# Nanobody design against a NADAR family protein from Bacteroidota

Target sequence: MSIWFKKVKEEYGWMGNMAPYPIKFDGKVWLTSEALFQGMRYDVVGIKEIIRSEKSPMGAKMKAKKFKDQMVVVPMSAEDVENMRKCVRMKFDQHPELKKELMKTKGVFIYEDIGNRNGERHKFWGAKKISENEGDGQNMMGKILMELRDEYLME

Starting nanobody (numbered sequentially along the chain, as is the target): QVQLVESGGGLVQAGGSLRLSCAASGYTDSIDVYGWFRQAPGKEREGVAAMREKTGRALYADSVKGRFTISRDKGKNTVYLQMDSLKPEDTATYYCAADSGDSEAFPDYHWGQGTQVTVSS

In silico complex, binder last:
């Protein structure tokens, strides 16, 4: 049995970075883990603030795309993945109801469902559904969630 | 369609150097970013270098910063990865990548088949 999370409004939408669970970081509030993750790819305070000020996670993502020339993290590098781990941990640490829900998934494999998208960056973070228990992709988001869950279960 | 062909891999002693090449062909005018990735046996593929097409600005993963240099010859549609001070932990298959910055409806990363780099102690 596996969980395939995709849209914010669906049953497991709270697992995704677009879900509206604010994170306090470095004295500031980020509206989603997506916004914080995008902000972590930059070291210029002004660019971080532009991204943080976006009212939606899609807005934050699109604003970050405008500043690609100032990015300081190689996409999908070890540093990029570690930043995602940090963002996801902060989200669940700061929202105990989500931490409890994540722990309830003990023993269940978790996939980020990329739907019909075929790009290699989509297959890096998530997977294309082949069957209920099989995906095509590295599924780094699902792996990060399962790692965090297993850490919580050992506390 | 973008086609990427890597070359220049091989066996080298620790402390040595290699230069990888990536020939790009096809619809290259839309390419926004060139990158290099690597994958060691049993490990996840990871990005190690990226370069913006428009500006030539380069970025590096911490593990290779100061040792690897990405560059591009626009006239030959070729991207290079100069790898100096190589370590055994750099042993991996190296992949060239191109990102068109296109919408989600189209592929926006194109991988080559890879070239093997083996660094012996």
């Amino acid at each position: 049995m596996s969980i395939w999370f995709k849209k914010v409004k669906e049953e497991y939408g709270w697992m995704g970075n677009m879900a509206p669970y604010p994170i306090k970081f470095d004295g500031k509030v980020w509206l989603t883990s997506e916004a914080l993750f995008q902000g972590m790819r930059y070291d210029v305070v002004g660019i971080k603030e532009i991204i943080r000020s976006e009212k939606s996670p899609m807005g934050a993502k699109m604003k970050a795309k405008k500043f690609k020339d100032q990015m300081v993290v190689v996409p999908m590098s070890a540093e990029d993945v570690e930043n995602m781990r940090k963002c996801v941990r902060m989200k669940f640490d700061q929202h105990p109801e989500l931490k409890k829900e994540l722990m309830k998934t003990k023993g269940v494999f978790i996939y980020e469902d990329i739907g019909n998208r075929n790009g290699e960056r989509h297959k890096f973070w998530g997977a294309k559904k082949i069957s209920e228990n099989e995906g095509d992709g590295q599924n780094m988001m699902g792996k990060i969630l399962m790692e965090l869950r297993d850490e919580y279960l050992m506390e | 369609q973008v086609q990427l062909v890597e070359s220049g891999g091989g066996l080298v002693q620790a402390g040595g150097s290699l230069r990888l090449s990536c020939a790009a062909s096809g619809y290259t005018d839309s390419i926004d970013v060139y990158g290099w990735f690597r994958q060691a046996p049993g490990k996840e593929r990871e990005g190690v270098a990226a370069m913006r097409e428009k500006t030539g600005r380069a970025l590096y993963a911490d593990s290779v910063k100061g040792r690897f240099t990405i560059s591009r010859d626009k006239g030959k549609n070729t991207v290079y990865l100069q790898m100096d001070s190589l370590k055994p932990e750099d042993t991996a298959t190296y992949y060239c990548a191109a990102d068109s910055g296109d919408s989600e409806a189209f592929p926006d990363y194109h991988w080559g088949q890879g070239t093997q780099v083996t660094v012996s102690s």

All structures and outcomes described here are model predictions, and none was measured experimentally.

## The CDR loops around target K68 and R121

Round 1 applied D32->K + D99->S + D108->N to the starting design, and the predicted loss was large. Binder D32 in CDR1 had formed a salt bridge with target K68, and D99 in CDR3 another with target R121, while D108 only grazed target G119. The variant could not be placed reliably on the target. Removing these acids and putting a lysine opposite a lysine plausibly spoiled the charge match, though the individual effects were not separated.

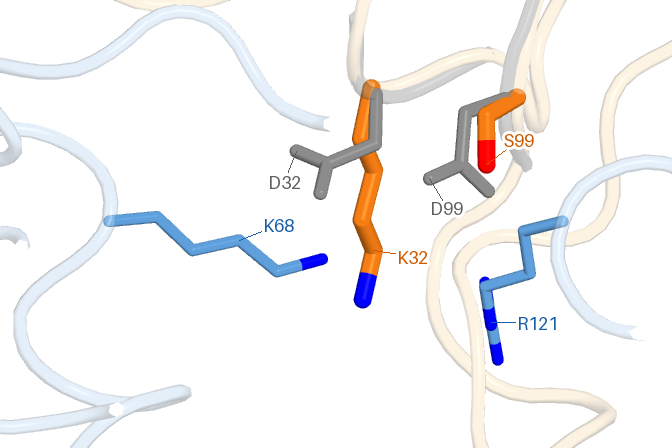
D99->S and D32->K near target K68 and R121, with the variant overlaid on the earlier pose, old side chains in gray, new ones in orange and target residues in blue. These views use one predicted model apiece and draw its polar contacts as dashes; the text goes by what most predictions agree on, which may be fewer bonds.

In round 2, F106->N in CDR3 was predicted to be deleterious. Neither phenylalanine nor asparagine kept a consistent contact with the target, but binder Y109 lost its packing against target E120. The effect may have been indirect, through the shape of the loop.

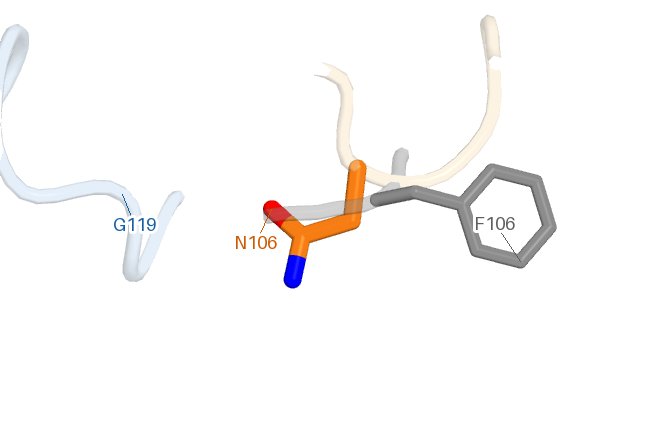
F106->N, shown with target G119.

Round 3 combined R52->Y + R57->A + G101->E and gave a large predicted loss. In CDR2, R52 had lain against target K68 and formed a salt bridge with target D69. Binder R57 had hydrogen-bonded to the backbone of target D69 and M71 and rested against D69 and Q70, whereas G101 in CDR3 was marginal. No dependable model of the complex emerged. Alanine cannot make the side-chain hydrogen bonds of R57, which was one possible cause.

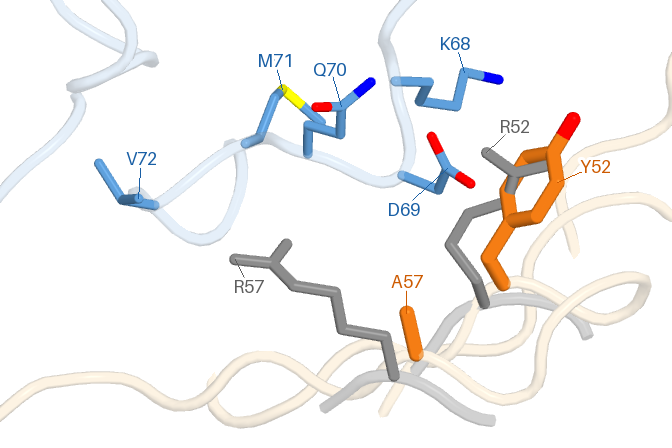
R52->Y and R57->A beside target K68, D69, Q70, M71 and V72.

D32->S + R52->G + D108->A, in round 4, was predicted to be deleterious. The smaller residues at binder positions 32 and 52 gave up the salt bridges to target K68 and D69, and A108 only brushed target R121. Binder V33 and D99 engaged K68 instead, R57 shifted a hydrogen bond from the backbone of target D69 to that of Q70, and Y109 came away from target E120. This rearrangement apparently did not make up for the missing side chains.

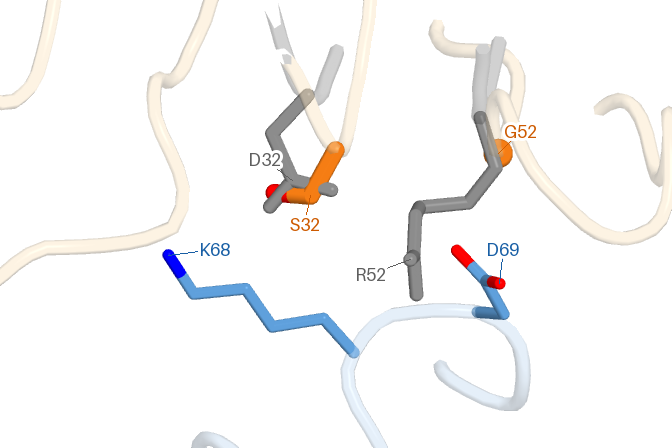
R52->G and D32->S next to target K68 and D69.

## CDR2 and the target loop from K68 to V74

Round 5 made the single substitution R52->K, which was predicted to be strongly deleterious. The contacts of arginine with target K68 and D69 gave way to a complex too uncertain to interpret. Since lysine kept the positive charge, charge alone was evidently not enough here. The broad, flat end of arginine may have mattered more.

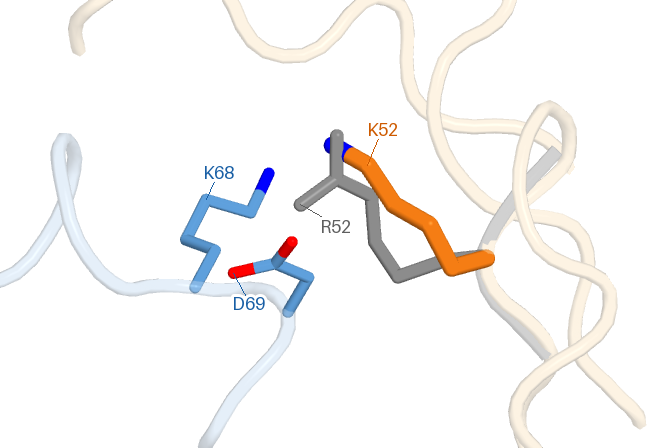
R52->K with target K68 and D69.

Round 6 tried R52->Y alone. It was predicted to be beneficial, and the variant replaced the starting design as the current lead. Tyrosine gave up the salt bridge to target D69, but lay against both K68 and D69 and hydrogen-bonded to the K68 backbone. Binder D32 also settled against K68, although R57 lost its packing with target D69 and Y109 with target E120.

A flat ring with a polar tip seemed to suit this loop, covering its side chains without placing a positive charge beside K68. The result also suggested that the loss in round 3 came from the other substitutions or from the combination.

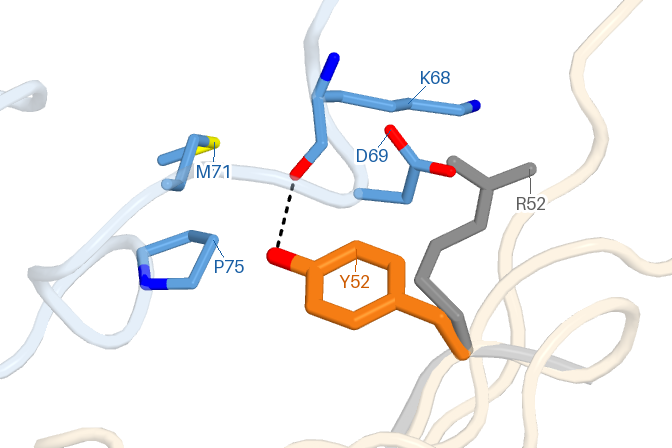
R52->Y among target K68, D69, M71 and P75.

A large predicted loss followed L59->A + D108->Q + Y109->F in round 7. Binder L59 had sat against the hydrophobic target residues M71 and V72, and alanine only just reached M71 and V74. In CDR3, Q108 made no lasting contact, while F109 kept the tyrosine's contacts with target M76 and R121 and added E120. Binder T55 also met target D69. Reduced hydrophobic contact at position 59 was a reasonable suspect, but losing the charge at 108 or the hydroxyl at 109 could also have contributed.

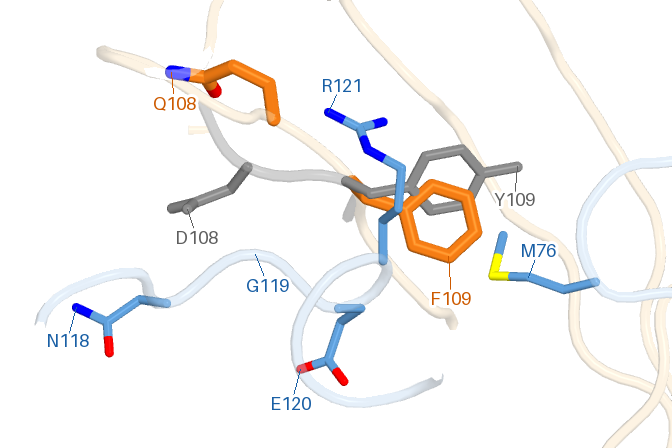
Y109->F and D108->Q near target M76, G119, E120 and R121.

Round 8 introduced Y52->N + R57->S + S103->L, a set predicted to be highly deleterious. The model found no convincing arrangement for the two proteins. Binder S103 in CDR3 had only skimmed target K65, whereas Y52 and R57 had both hydrogen-bonded to the backbone of the target loop. Asparagine and serine are polar too, but may have been too short to do the same.

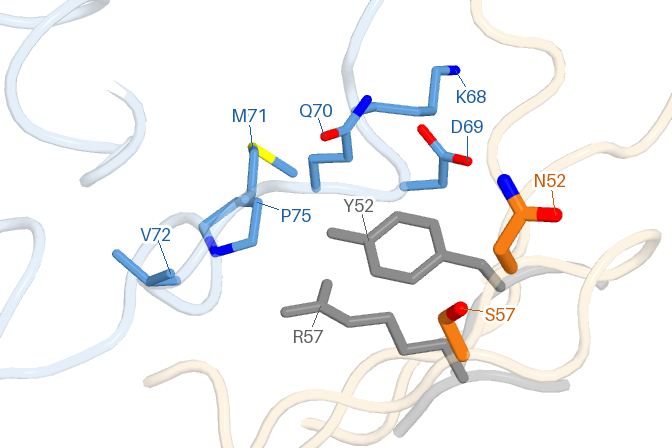
Y52->N and R57->S along target K68, D69, Q70, M71 and V72.

## CDR3 and the target's basic residues

In round 9, S100->E + G101->Y + D108->E produced a large predicted loss. All of these CDR3 positions stayed peripheral, with E100 grazing target K68, Y101 target K65 and E108 target G119. Binder Y109 regained its contact with target E120. The contacts offered no clear explanation.

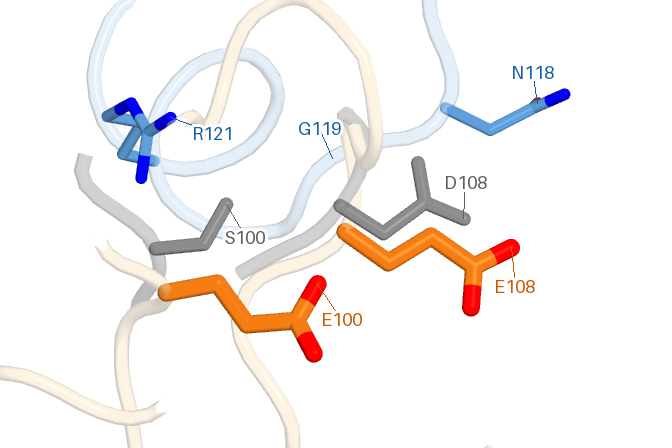
D108->E and S100->E, shown with target N118, G119 and R121.

Round 10 took S100->E by itself, and it was predicted to be strongly deleterious. Serine had lightly touched target K68, and glutamate made no steady contact at all. An acid near a lysine therefore did not guarantee a salt bridge, though this hardly accounted for the size of the loss.

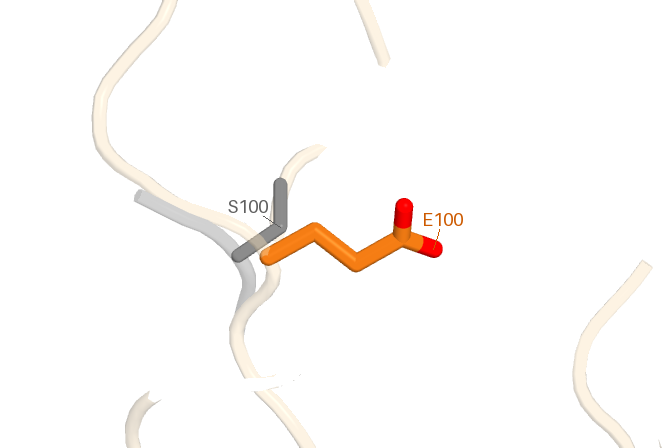
S100->E, with no target residue near enough to be drawn.

For Y109->R in round 11, the predicted loss was again large. The tyrosine had rested against target M76 and R121, and with arginine the binder had no well-defined position. An aromatic ring can lie against both methionine and arginine, while a positive side chain may have been repelled by R121.

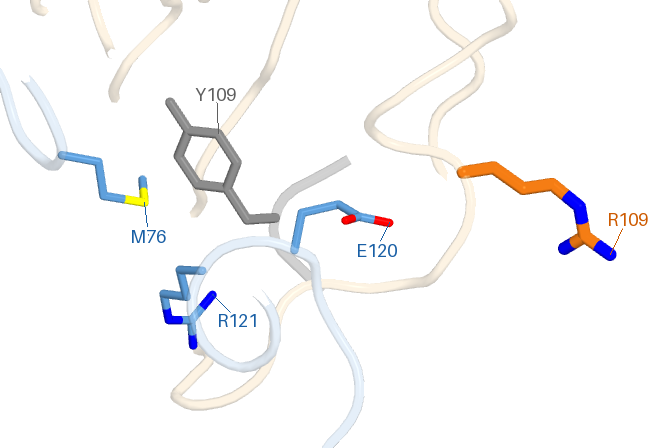
Y109->R overlaid on the earlier pose, with target M76, E120 and R121.

Round 12 brought together L59->I + S100->E + F106->N. The combination was predicted to be beneficial and became the current lead. In CDR2, I59 moved its hydrophobic contact from target M71 and V72 to V72 and V74. Binder E100 stayed at the edge of target K68, but the backbone of N106 now hydrogen-bonded to target H122. Binder D108 gained hydrogen bonds to the backbone of target E120 and R121, and framework R45 met target M76.

Both S100->E and F106->N had been predicted losses when made singly on earlier designs, so their effects appeared to depend on the surrounding sequence. CDR3 may have settled differently against the helix carrying target R121, but no one substitution could be credited.

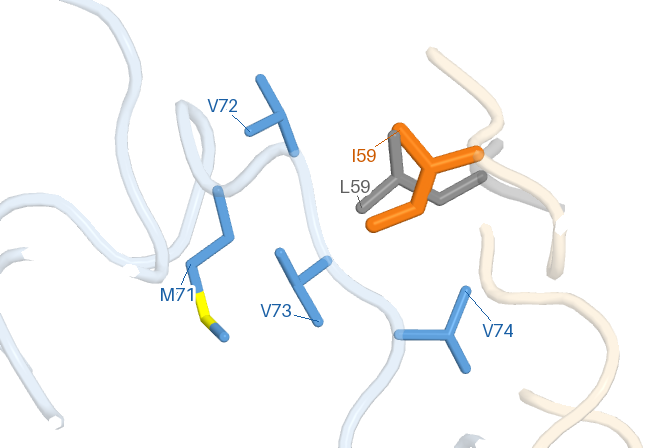
L59->I against target M71, V72, V73 and V74.

Round 13, I59->L + G101->E + P107->A, gave a predicted gain, and this variant took over as the current lead. The restored leucine returned to target M71 and V72. Binder E101 only brushed target K65 and K68, and A107 kept the backbone hydrogen bond that proline had made with target R121.

The new contacts arose elsewhere in CDR3. Binder D99 formed a salt bridge with target K65, S103 hydrogen-bonded to the same lysine, and A105 lay against target K61. Removing the proline may have freed the loop to reach this helix, and the added acid may have complemented its lysines. Neither idea was tested separately.

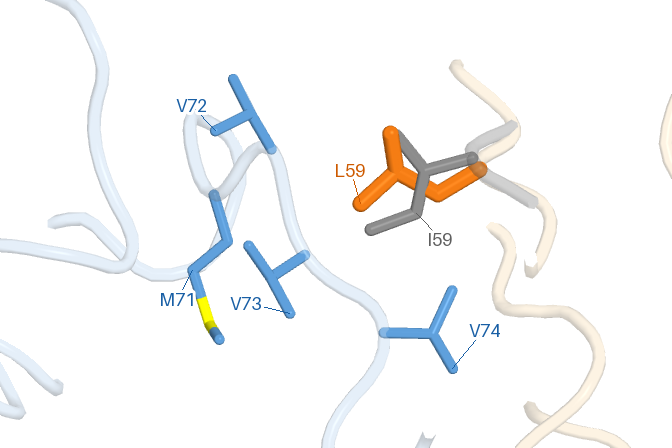
I59->L against target M71, V72, V73 and V74.

## CDR2 and CDR3 across the target's loop and helices

R57->L, in round 14, was predicted to be strongly deleterious. The arginine had hydrogen-bonded to the backbone of target D69 and M71 and lain along Q70, and without it the complex could not be modelled with confidence. Leucine has bulk but no side-chain hydrogen-bond donor. Together with the alanine and serine variants, this isolated substitution suggested that the position needed both reach and donors.

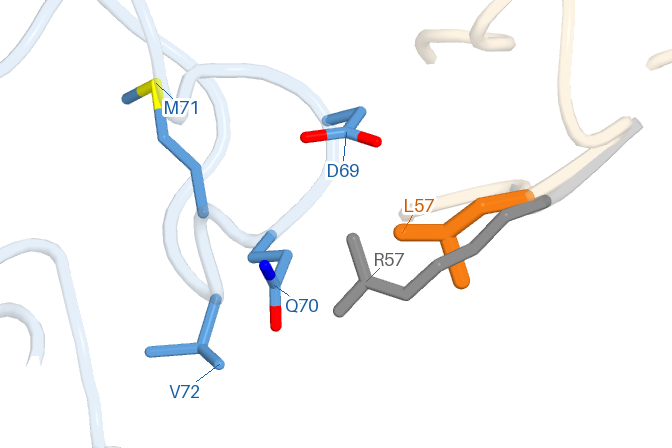
R57->L overlaid on the earlier pose, beside target D69, Q70, M71 and V72.

Round 15 tested Y109->K and returned a large predicted loss. In the current lead the tyrosine lay against target R121, whereas lysine contacted target M76 instead. Binder R45 lost its packing with target M76 and E120, and D99 switched its salt bridge from target K65 to R121. As with arginine in round 11, a flexible positive side chain seemed a poor replacement for the ring, and the disturbance spread to other contacts.

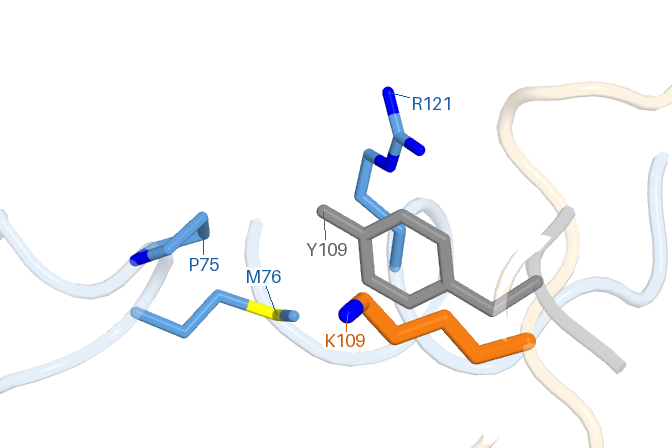
Y109->K near target P75, M76 and R121.

In round 16, A105->S + N106->P + A107->D was predicted to be highly deleterious. Binder A105 had nestled against target K61 and M62, N106 had hydrogen-bonded to target K61 and H122, and the A107 backbone had bonded to target R121. Afterwards S105 had no stable partner, and P106 and D107 made only glancing contacts around R121. Binder D99 and S103 also let go of target K65, and R45 of target M76. Proline lacks both a backbone NH and a polar side chain, so it may have disrupted the loop, though its effect was not isolated.

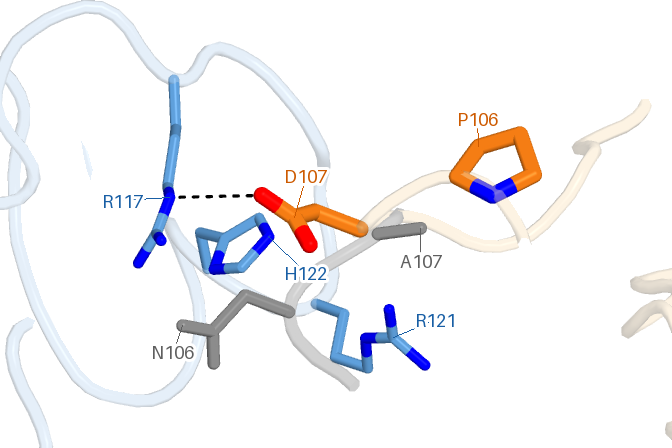
N106->P and A107->D near target R117, R121 and H122, with the old binder overlaid on the new pose.

Round 17 made L59->F + A107->Q + Y109->Q, with a large predicted loss. These positions had contacted target M71 and V72 (L59) and target R121 (A107 and Y109), and the variant yielded no trustworthy complex. Phenylalanine may have been too bulky at 59, or glutamine a poor stand-in for the small residue at 107 or the ring at 109.

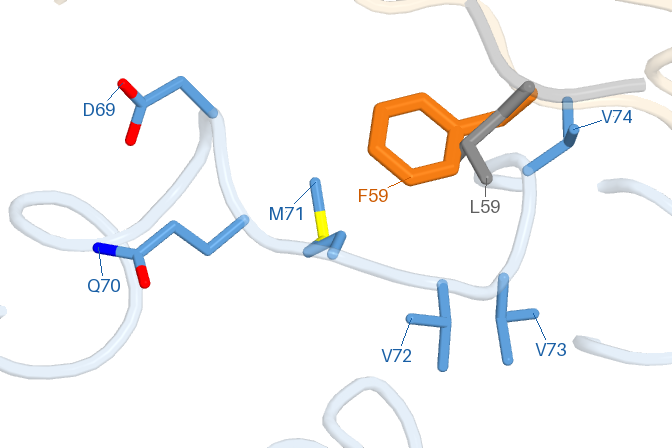
L59->F alongside the target loop from D69 to V74.

## The complete interface

The design from round 13 was the best overall, with a large predicted gain over the start and a confidently modelled interface. It carried R52->Y + S100->E + G101->E + F106->N + P107->A, with position 59 back at its original leucine.

Final nanobody: QVQLVESGGGLVQAGGSLRLSCAASGYTDSIDVYGWFRQAPGKEREGVAAMYEKTGRALYADSVKGRFTISRDKGKNTVYLQMDSLKPEDTATYYCAADEEDSEANADYHWGQGTQVTVSS

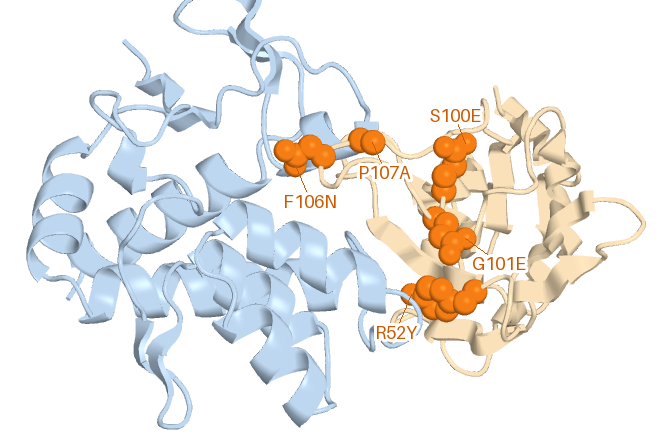
The whole final complex, with the target in pale blue, the binder in pale orange and side chains that differ from the start as orange spheres.

## What this target favors in a binder

Against the target loop from K68 to V72, the predictions favored tyrosine at binder position 52 and arginine at 57, both hydrogen-bonding to the target backbone. These choices were supported by single substitutions. Leucine or isoleucine at 59 covered the hydrophobic patch around target V72, while alanine and phenylalanine appeared only in combinations that were predicted losses.

Around target K61, K65 and K68, the preferred design offered acids and small or polar residues. Binder D32 and D99 made salt bridges, the E100 backbone and S103 made hydrogen bonds, and A105 fitted against target K61 and M62. Near target R121, it relied on hydrogen bonds from binder N106, A107 and D108 and on the ring of Y109.

The framework also contributed, though it was never varied. Binder F37, R45 and G47 met target M76, E44 paired with target K143, and R45 and W111 contacted target E120.

The predictions argued against lysine at 52, loss of the arginine at 57, a positive residue at 109, and replacing D32 and D99 together. They also favored judging CDR3 substitutions in context, since E100 and N106 were each predicted losses alone, yet both belonged to the best design.